# A nanobody against a glutaredoxin domain-containing protein

The starting design is a nanobody that rests all three binding loops (CDR1, CDR2 and CDR3) on its target, a glutaredoxin domain-containing protein from the Terrabacteria group.

Target sequence: MSMFSTLSPYGRLSAPPVVPVVVYGRRWCGLTQMVRRYLDRNGIPYEYVDLDAHPEARSRLAWMTGGRVYNPVVYVGGEVLVQPTIGELQWALSRSGQR

Starting design: EVQLVESGGGVVQPGGSLRLSCAASGFTIDLYDMYWYRQAAGIERELIASIYLLDVTQYVDSVKGRFTISRDNSENTMYLQMNSLRAEDTGLYYCASEKFRFSGGPPGKLYWGQGTLVTVSS

This is the structural model for those sequences.
């Protein structure tokens, strides 16, 4: 019987949930929407958090990233990407098993 | 020193509710991904609920709509509110944590609690 550690929070046993992808950013940010369009076109499920609609989330993110608000911040299965290029996003997704 | 201590398990009738707690020490839970797993006798431990960066949550289908994961950063404690309990929910419930990382960093270590027993029986 394998150890649970081989099942990591990114994977599950019998009916695992989808590895989480979350995009945090302002709706009117071009980089944020570019990331969303990429995920949409590639059929990658994700949640979007509009930082203008959630100022507490914006403040907590800024605290975590050195006091500045970045758009977007993309979370991929335990990895936090600050303003990633599409290539960086693709690489993180491949490590998480999304591709 | 990282510690996770679960509590709140017990015996409950079908349809009942329980609230599990996972008290953390040695780290601040808002910087960590947090998880609930359960293990029934003779079965592999399964992930049932997750709470991620900025409290984004996910659930397996079998508990979605009945269980709610949450955390209170001021008490450094994660919770699992379990409603409409069924016999199949019987098992040991574990919390687990992993520090999130910025891109290019090594995978974080997964820390585990010791479990709290939930028994759903008539």
């Amino acid at each position: 019987m394998s150890m649970f550690s081989t099942l990591s929070p990114y994977g599950r046993l019998s009916a695992p949930p989808v590895v989480p992808v979350v995009v945090y950013g302002r709706r009117w940010c071009g980089l944020t929407q570019m990331v969303r369009r990429y995920l949409d076109r590639n059929g990658i499920p994700y949640e979007y958090v509009d930082l203008d609609a959630h100022p507490e989330a914006r403040s907590r993110l800024a605290w975590m990233t050195g006091g500045r608000v970045y758009n977007p911040v993309v979370y991929v299965g335990g990895e936090v990407l600050v303003q990633p290029t599409i290539g960086e996003l693709q690489w993180a997704l491949s490590r998480s098993g999304q591709r | 020193e990282v510690q996770l201590v679960e509590s709140g398990g017990g015996v409950v009738q079908p349809g009942g509710s329980l609230r599990l707690s996972c008290a953390a020490s040695g780290f601040t839970i808002d910087l960590y991904d947090m998880y609930w797993y359960r293990q029934a006798a003779g079965i592999e431990r399964e992930l049932i609920a997750s709470i991620y960066l900025l409290d984004v949550t996910q659930y397996v289908d079998s508990v979605k709509g009945r269980f709610t994961i949450s955390r209170d950063n001021s008490e450094n404690t994660m919770y699992l509110q379990m409603n409409s309990l069924r016999a199949e929910d019987t098992g040991l419930y574990y919390c687990a944590s992993e520090k999130f990382r910025f891109s290019g960093g090594p995978p974080g270590k997964l820390y585990w609690g010791q479990g709290t027993l939930v028994t759903v029986s008539s």

Numbering runs sequentially along each chain, without an antibody scheme. The binder's CDR2 covers a largely hydrophobic surface around target Pro20, Val22, Tyr24, Met64 and Tyr75. CDR1 adjoins it, while CDR3 pairs its backbone with target Gly78 and Val80. All structures and binding effects here come from computer prediction, not laboratory measurement.

## CDR2 and the hydrophobic surface

Binder Tyr52 lies against target Pro20 and Tyr75. What does Y52N do?

Prediction: Computed binding goes down, and the binder has no reliable placement. Small, polar asparagine probably cannot replace the ring's packing.

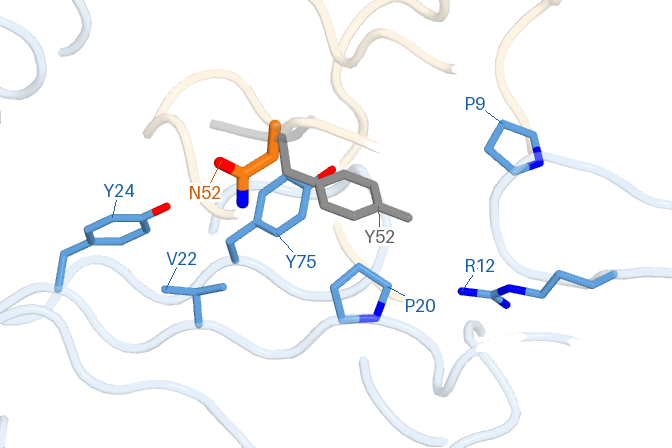
Y52N overlaid on the earlier pose near target Pro20 and Tyr75, with the old side chain gray, the new one orange and target residues blue. Throughout, dashed lines are the polar contacts of just the one model drawn; the description keeps to bonds found in a majority of the models.

What about Y52R+E98D, which changes the same tyrosine and a CDR3 glutamate lacking steady target contact?

Prediction: The effect is negative, with an uncertain pose. Arginine's charge may suit this spot poorly, though either mutation could be responsible.

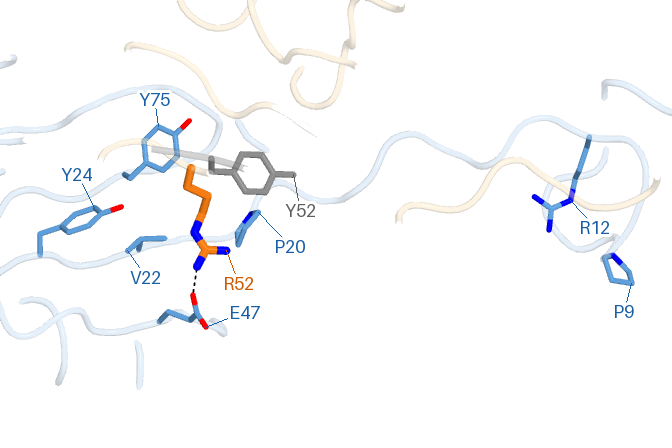
Y52R with target Pro20, Glu47 and Tyr75.

Binder Leu53 touches target Tyr24, Met64 and Tyr75, with a backbone hydrogen bond to Tyr24. In CDR3, Phe102 meets target Val80. How does L53N+F102M fare?

Prediction: Computed binding falls, and the new contacts cannot be trusted. A polar amide among hydrophobic neighbors is a plausible cost, but it is not tested alone.

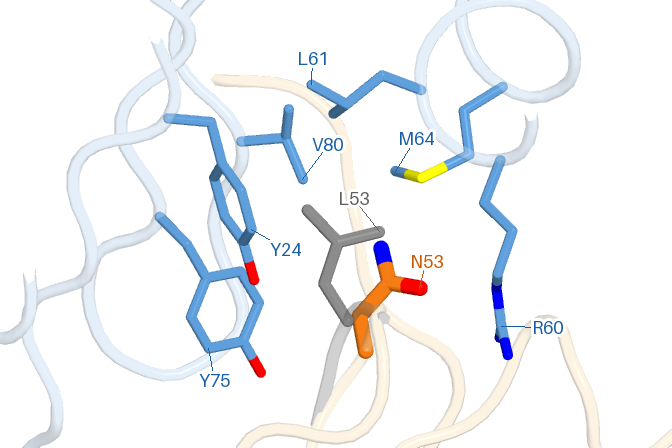
L53N with target Tyr24, Met64 and Tyr75.

Binder Leu54 nestles between target Tyr24 and helix residues Ala57, Arg60, Leu61 and Met64. CDR1's Tyr35 has no consistent target partner. What follows from Y35H+L54N?

Prediction: Binding is computed to go down, and no dependable pose emerges. Losing leucine's packing is the likely cause, although Y35H could disturb the nanobody itself.

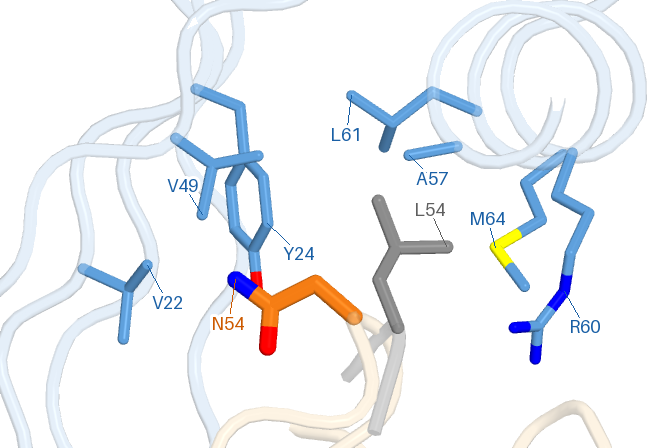
L54N overlaid on the earlier pose, with target Tyr24, Ala57 and Leu61.

## The flanks of the interface

CDR3's Ser103 makes a backbone hydrogen bond with target Val80. What does S103Y change?

Prediction: Computed binding holds about level, so the starting design remains the running best. Tyrosine keeps the bond and reaches target Glu79, Leu81, Glu88 and Trp91, but binder Arg101 loses its salt bridge to Glu79. Gain and loss may cancel.

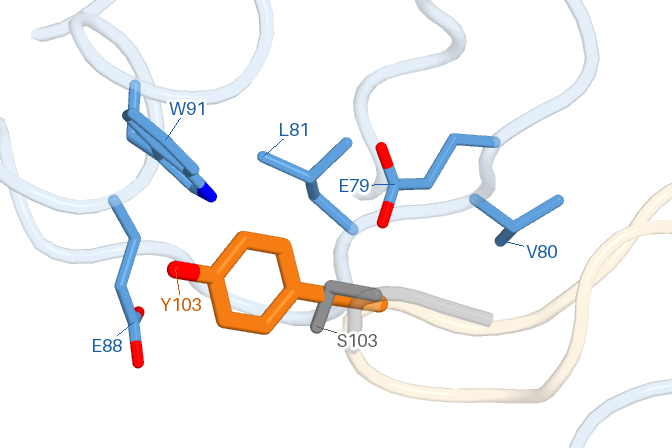
S103Y with target Glu79, Leu81, Glu88 and Trp91.

CDR2's Gln58 rests on target Pro20. What is the effect of Q58R?

Prediction: Computed binding goes up, and Q58R is carried into the running best. Arginine forms a salt bridge with target Glu47, a charge pairing unavailable to glutamine that probably explains the gain.

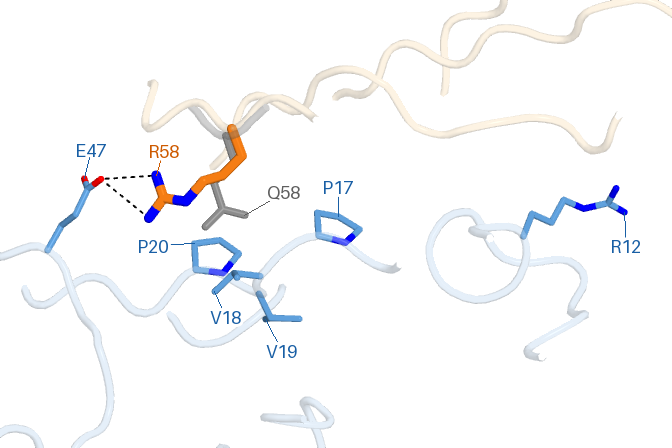
Q58R with target Pro20 and Glu47.

## Around target Tyr75 and Val80

Binder Leu53 sits among target Tyr24, Met64 and Tyr75, and binder Ser103 bonds to target Val80. How does L53V+S103V compare with the running best?

Prediction: The effect is strongly negative, leaving the pose unresolved. Valine is shorter than leucine and branches next to the backbone, so it might underfill the first site or strain the second.

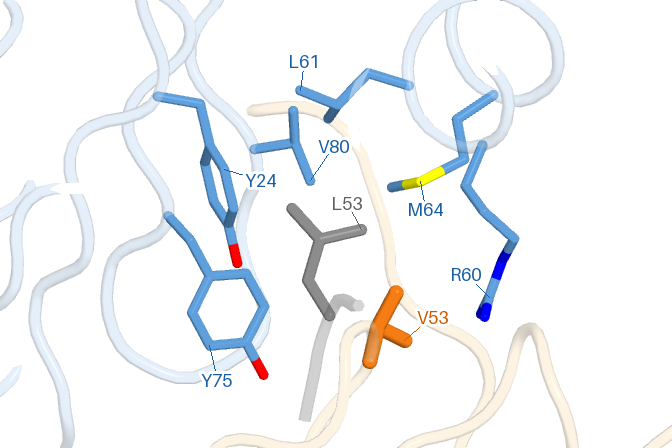
L53V with target Tyr24, Met64 and Tyr75.

In the running best, binder Phe102 touches target Val80 and Val82. What if it trades side chains with that same leucine, in L53F+F102L?

Prediction: Computed binding declines. Phe53 adds target Leu61 and Val80 but loses the hydrogen bond to Tyr24, while Leu102 keeps only Val80. The pose moves: binder Phe100 exchanges target Tyr75 for Gly78, and binder Leu31 and Leu54 leave target Met64 and Ala57, respectively. The larger ring at 53 may displace its neighbors.

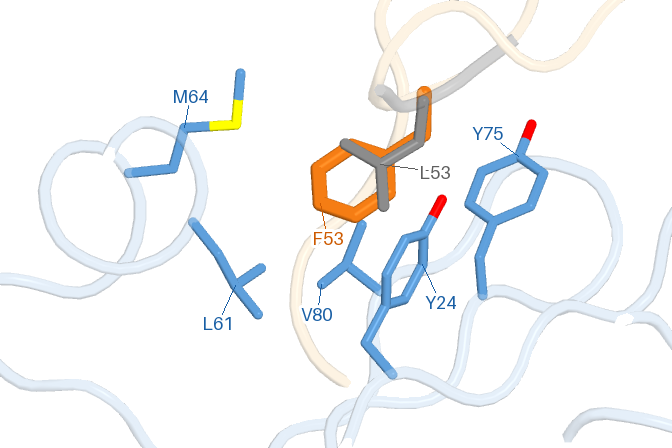
L53F with target Tyr24, Leu61, Met64, Tyr75 and Val80.

CDR3's Gly104 only grazes target Glu79. What happens with G104L?

Prediction: Computed binding drops steeply, with no trustworthy pose to explain why. The loop may need glycine's flexibility or lack room for a side chain.

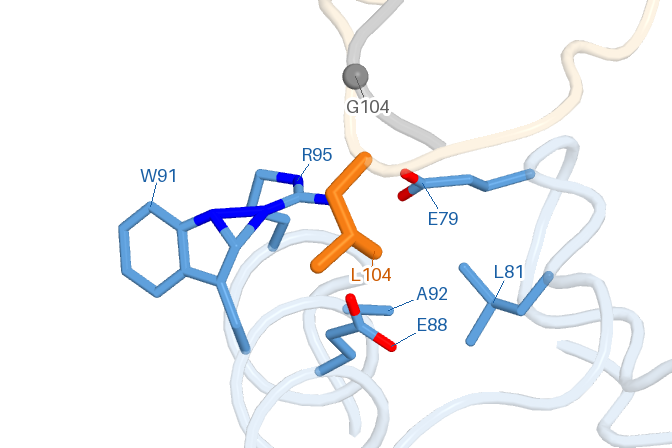
G104L overlaid on the earlier pose, with target Glu79, Leu81 and Trp91.

Binder Val56 contacts target Val22, and binder Phe100 now lies against target Tyr75 and Val80. How does V56I+F100L fare?

Prediction: The effect is positive, and both mutations join Q58R in the running best. Each residue keeps its partners, with Ile56 adding target Pro20 and Leu100 adding target Gly78. The binder repositions, and its Ser103 loses the bond to Val80. A closer hydrophobic fit seems likely, though neither mutation can be credited alone.

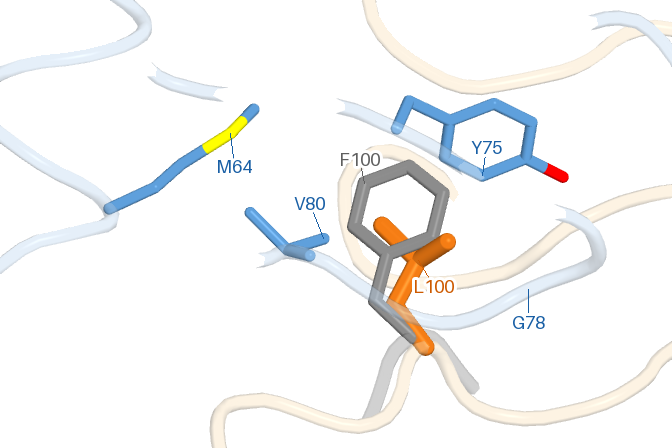
F100L with target Tyr75, Gly78 and Val80.

CDR3's Arg101 pairs its backbone with target Gly78 and Val80, and lies along target Glu79 in a salt bridge. What does R101W do?

Prediction: Computed binding goes far down, and the binder's placement becomes doubtful. The bulky indole may obstruct the backbone pairing as well as removing the charge.

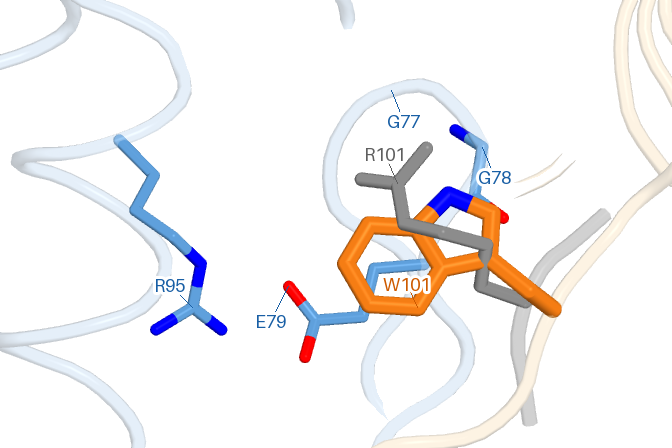
R101W with target Gly77, Gly78, Glu79 and Arg95.

Binder Ile56 touches target Pro20 and Val22. What if it changes along with that arginine, in I56Y+R101F?

Prediction: The effect is negative. Tyr56 adds contact with target Glu47, Phe101 retains the backbone pairing, and binder Ser103 regains its bond. However, the salt bridges from binder positions 58 and 101 disappear, and binder Leu53 and Leu100 leave target Val80. Tyrosine may crowd Arg58 away from Glu47.

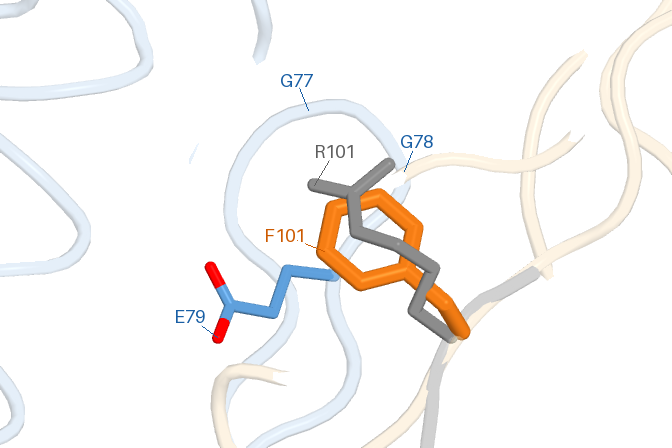
R101F with target Gly77, Gly78 and Glu79.

## The target's helix and Pro20 loop

Binder Leu54 fits between target Tyr24 and the helix, while binder Leu100 meets target Tyr75, Gly78 and Val80. What comes of L54W+L100W?

Prediction: There is a large fall in computed binding, and the pose is unreliable. Tryptophan is probably too big for one or both sites.

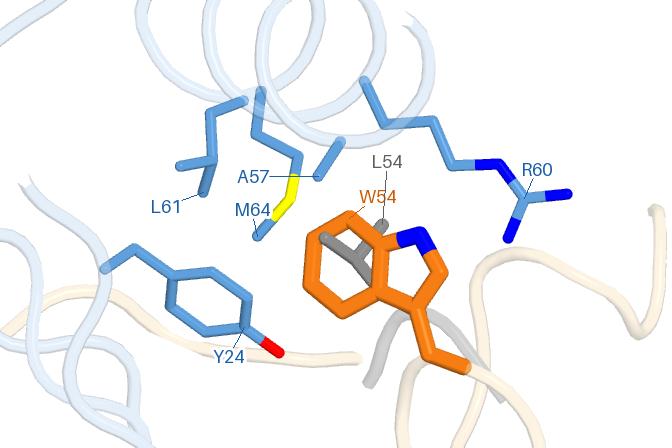
L54W with target Tyr24, Arg60 and Leu61.

And L54Y alone, at the same site beside the helix?

Prediction: The effect is again strongly negative, with no settled pose. Together with the asparagine and tryptophan designs, this single mutation suggests a pocket suited to leucine's size and nonpolar character.

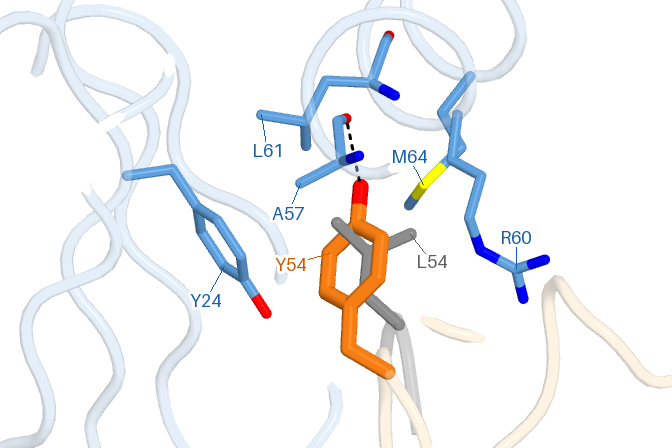
L54Y with target Tyr24, Arg60 and Leu61.

CDR1's Leu31 leans on target Trp63 and Met64. What does L31A do?

Prediction: Computed binding goes down. Alanine makes no lasting target contact, presumably because its methyl group cannot reach the helix.

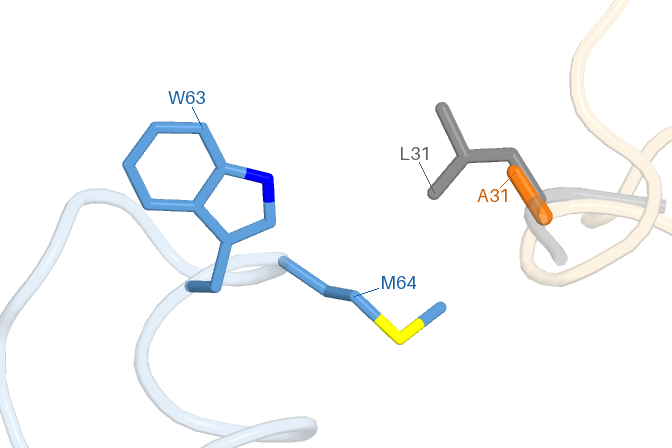
L31A with target Trp63 and Met64.

Binder Tyr52 touches target Pro20 and Tyr75, while binder Arg58 touches Pro20 and pairs with target Glu47. How does Y52M+R58I fare?

Prediction: The effect is negative. Met52 keeps only Tyr75, and Ile58 has no steady partner. As the pose changes, binder Val60 meets target Phe4 and binder Leu47 leaves target Pro17. Losing both the salt bridge and the hold on Pro20 probably accounts for the decline.

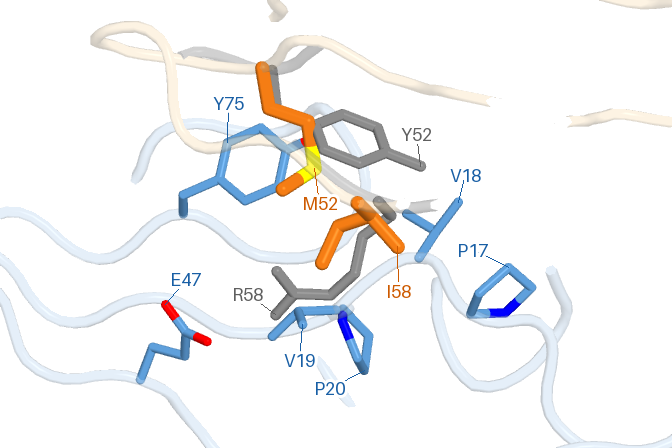
Y52M+R58I with target Pro20, Glu47 and Tyr75.

With binder Leu31 still against target Trp63 and Met64, what is the effect of L31F?

Prediction: Computed binding rises, and L31F enters the running best. Phe31 keeps both partners, and binder Asp30 now touches Trp63 too. Binder Leu54 loses target Met64, and binder Arg101 loses its salt bridge. The broad aromatic face against the helix plausibly outweighs those losses.

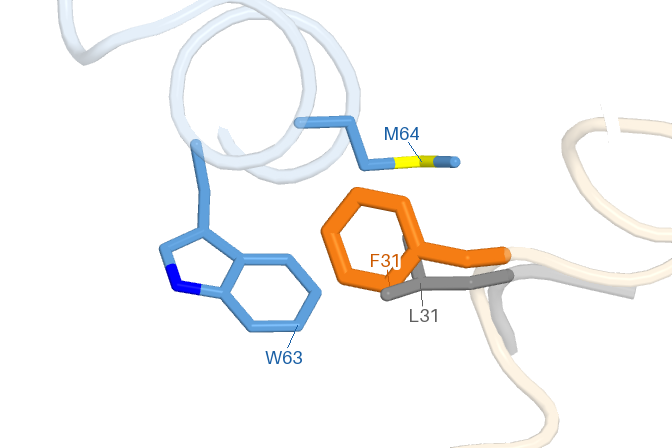
L31F with target Trp63 and Met64.

## The whole interface

The best design overall is L31F+V56I+Q58R+F100L. Its computed binding is far above the start's, and its interface is predicted with moderate confidence.

Final design: EVQLVESGGGVVQPGGSLRLSCAASGFTIDFYDMYWYRQAAGIERELIASIYLLDITRYVDSVKGRFTISRDNSENTMYLQMNSLRAEDTGLYYCASEKLRFSGGPPGKLYWGQGTLVTVSS

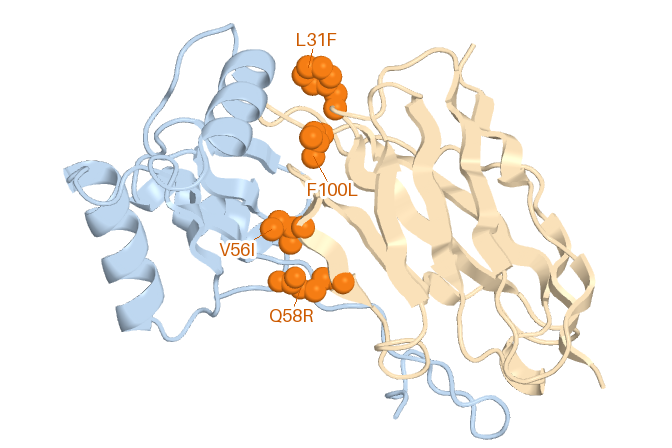
The final complex, with the target pale blue, the binder pale orange and the side chains of L31F+V56I+Q58R+F100L as orange spheres.

The predictions favor a closely fitted hydrophobic center in CDR2: Tyr52 over target Pro20 and Tyr75, with leucines at 53 and 54 around target Tyr24 and the helix. Beside it, they favor phenylalanine at binder position 31 against target Trp63 and Met64, and the aliphatic pair Ile56 and Leu100, tested only together. Complementary charges border this center, with binder Arg58 facing target Glu47 and binder Asp55, never varied, facing target Arg60.

In CDR3, the predictions favor keeping Gly104 and Arg101, whose backbone pairing with target Gly78 and Val80 persists while its salt bridge appears dispensable. They argue against aromatic rings at binder positions 54 and 101, a short side chain at 31, and asparagine at 52 to 54, though some of that evidence comes from paired mutations. Extra contacts alone do not ensure better computed binding, so a larger side chain is best placed where the target has room for it.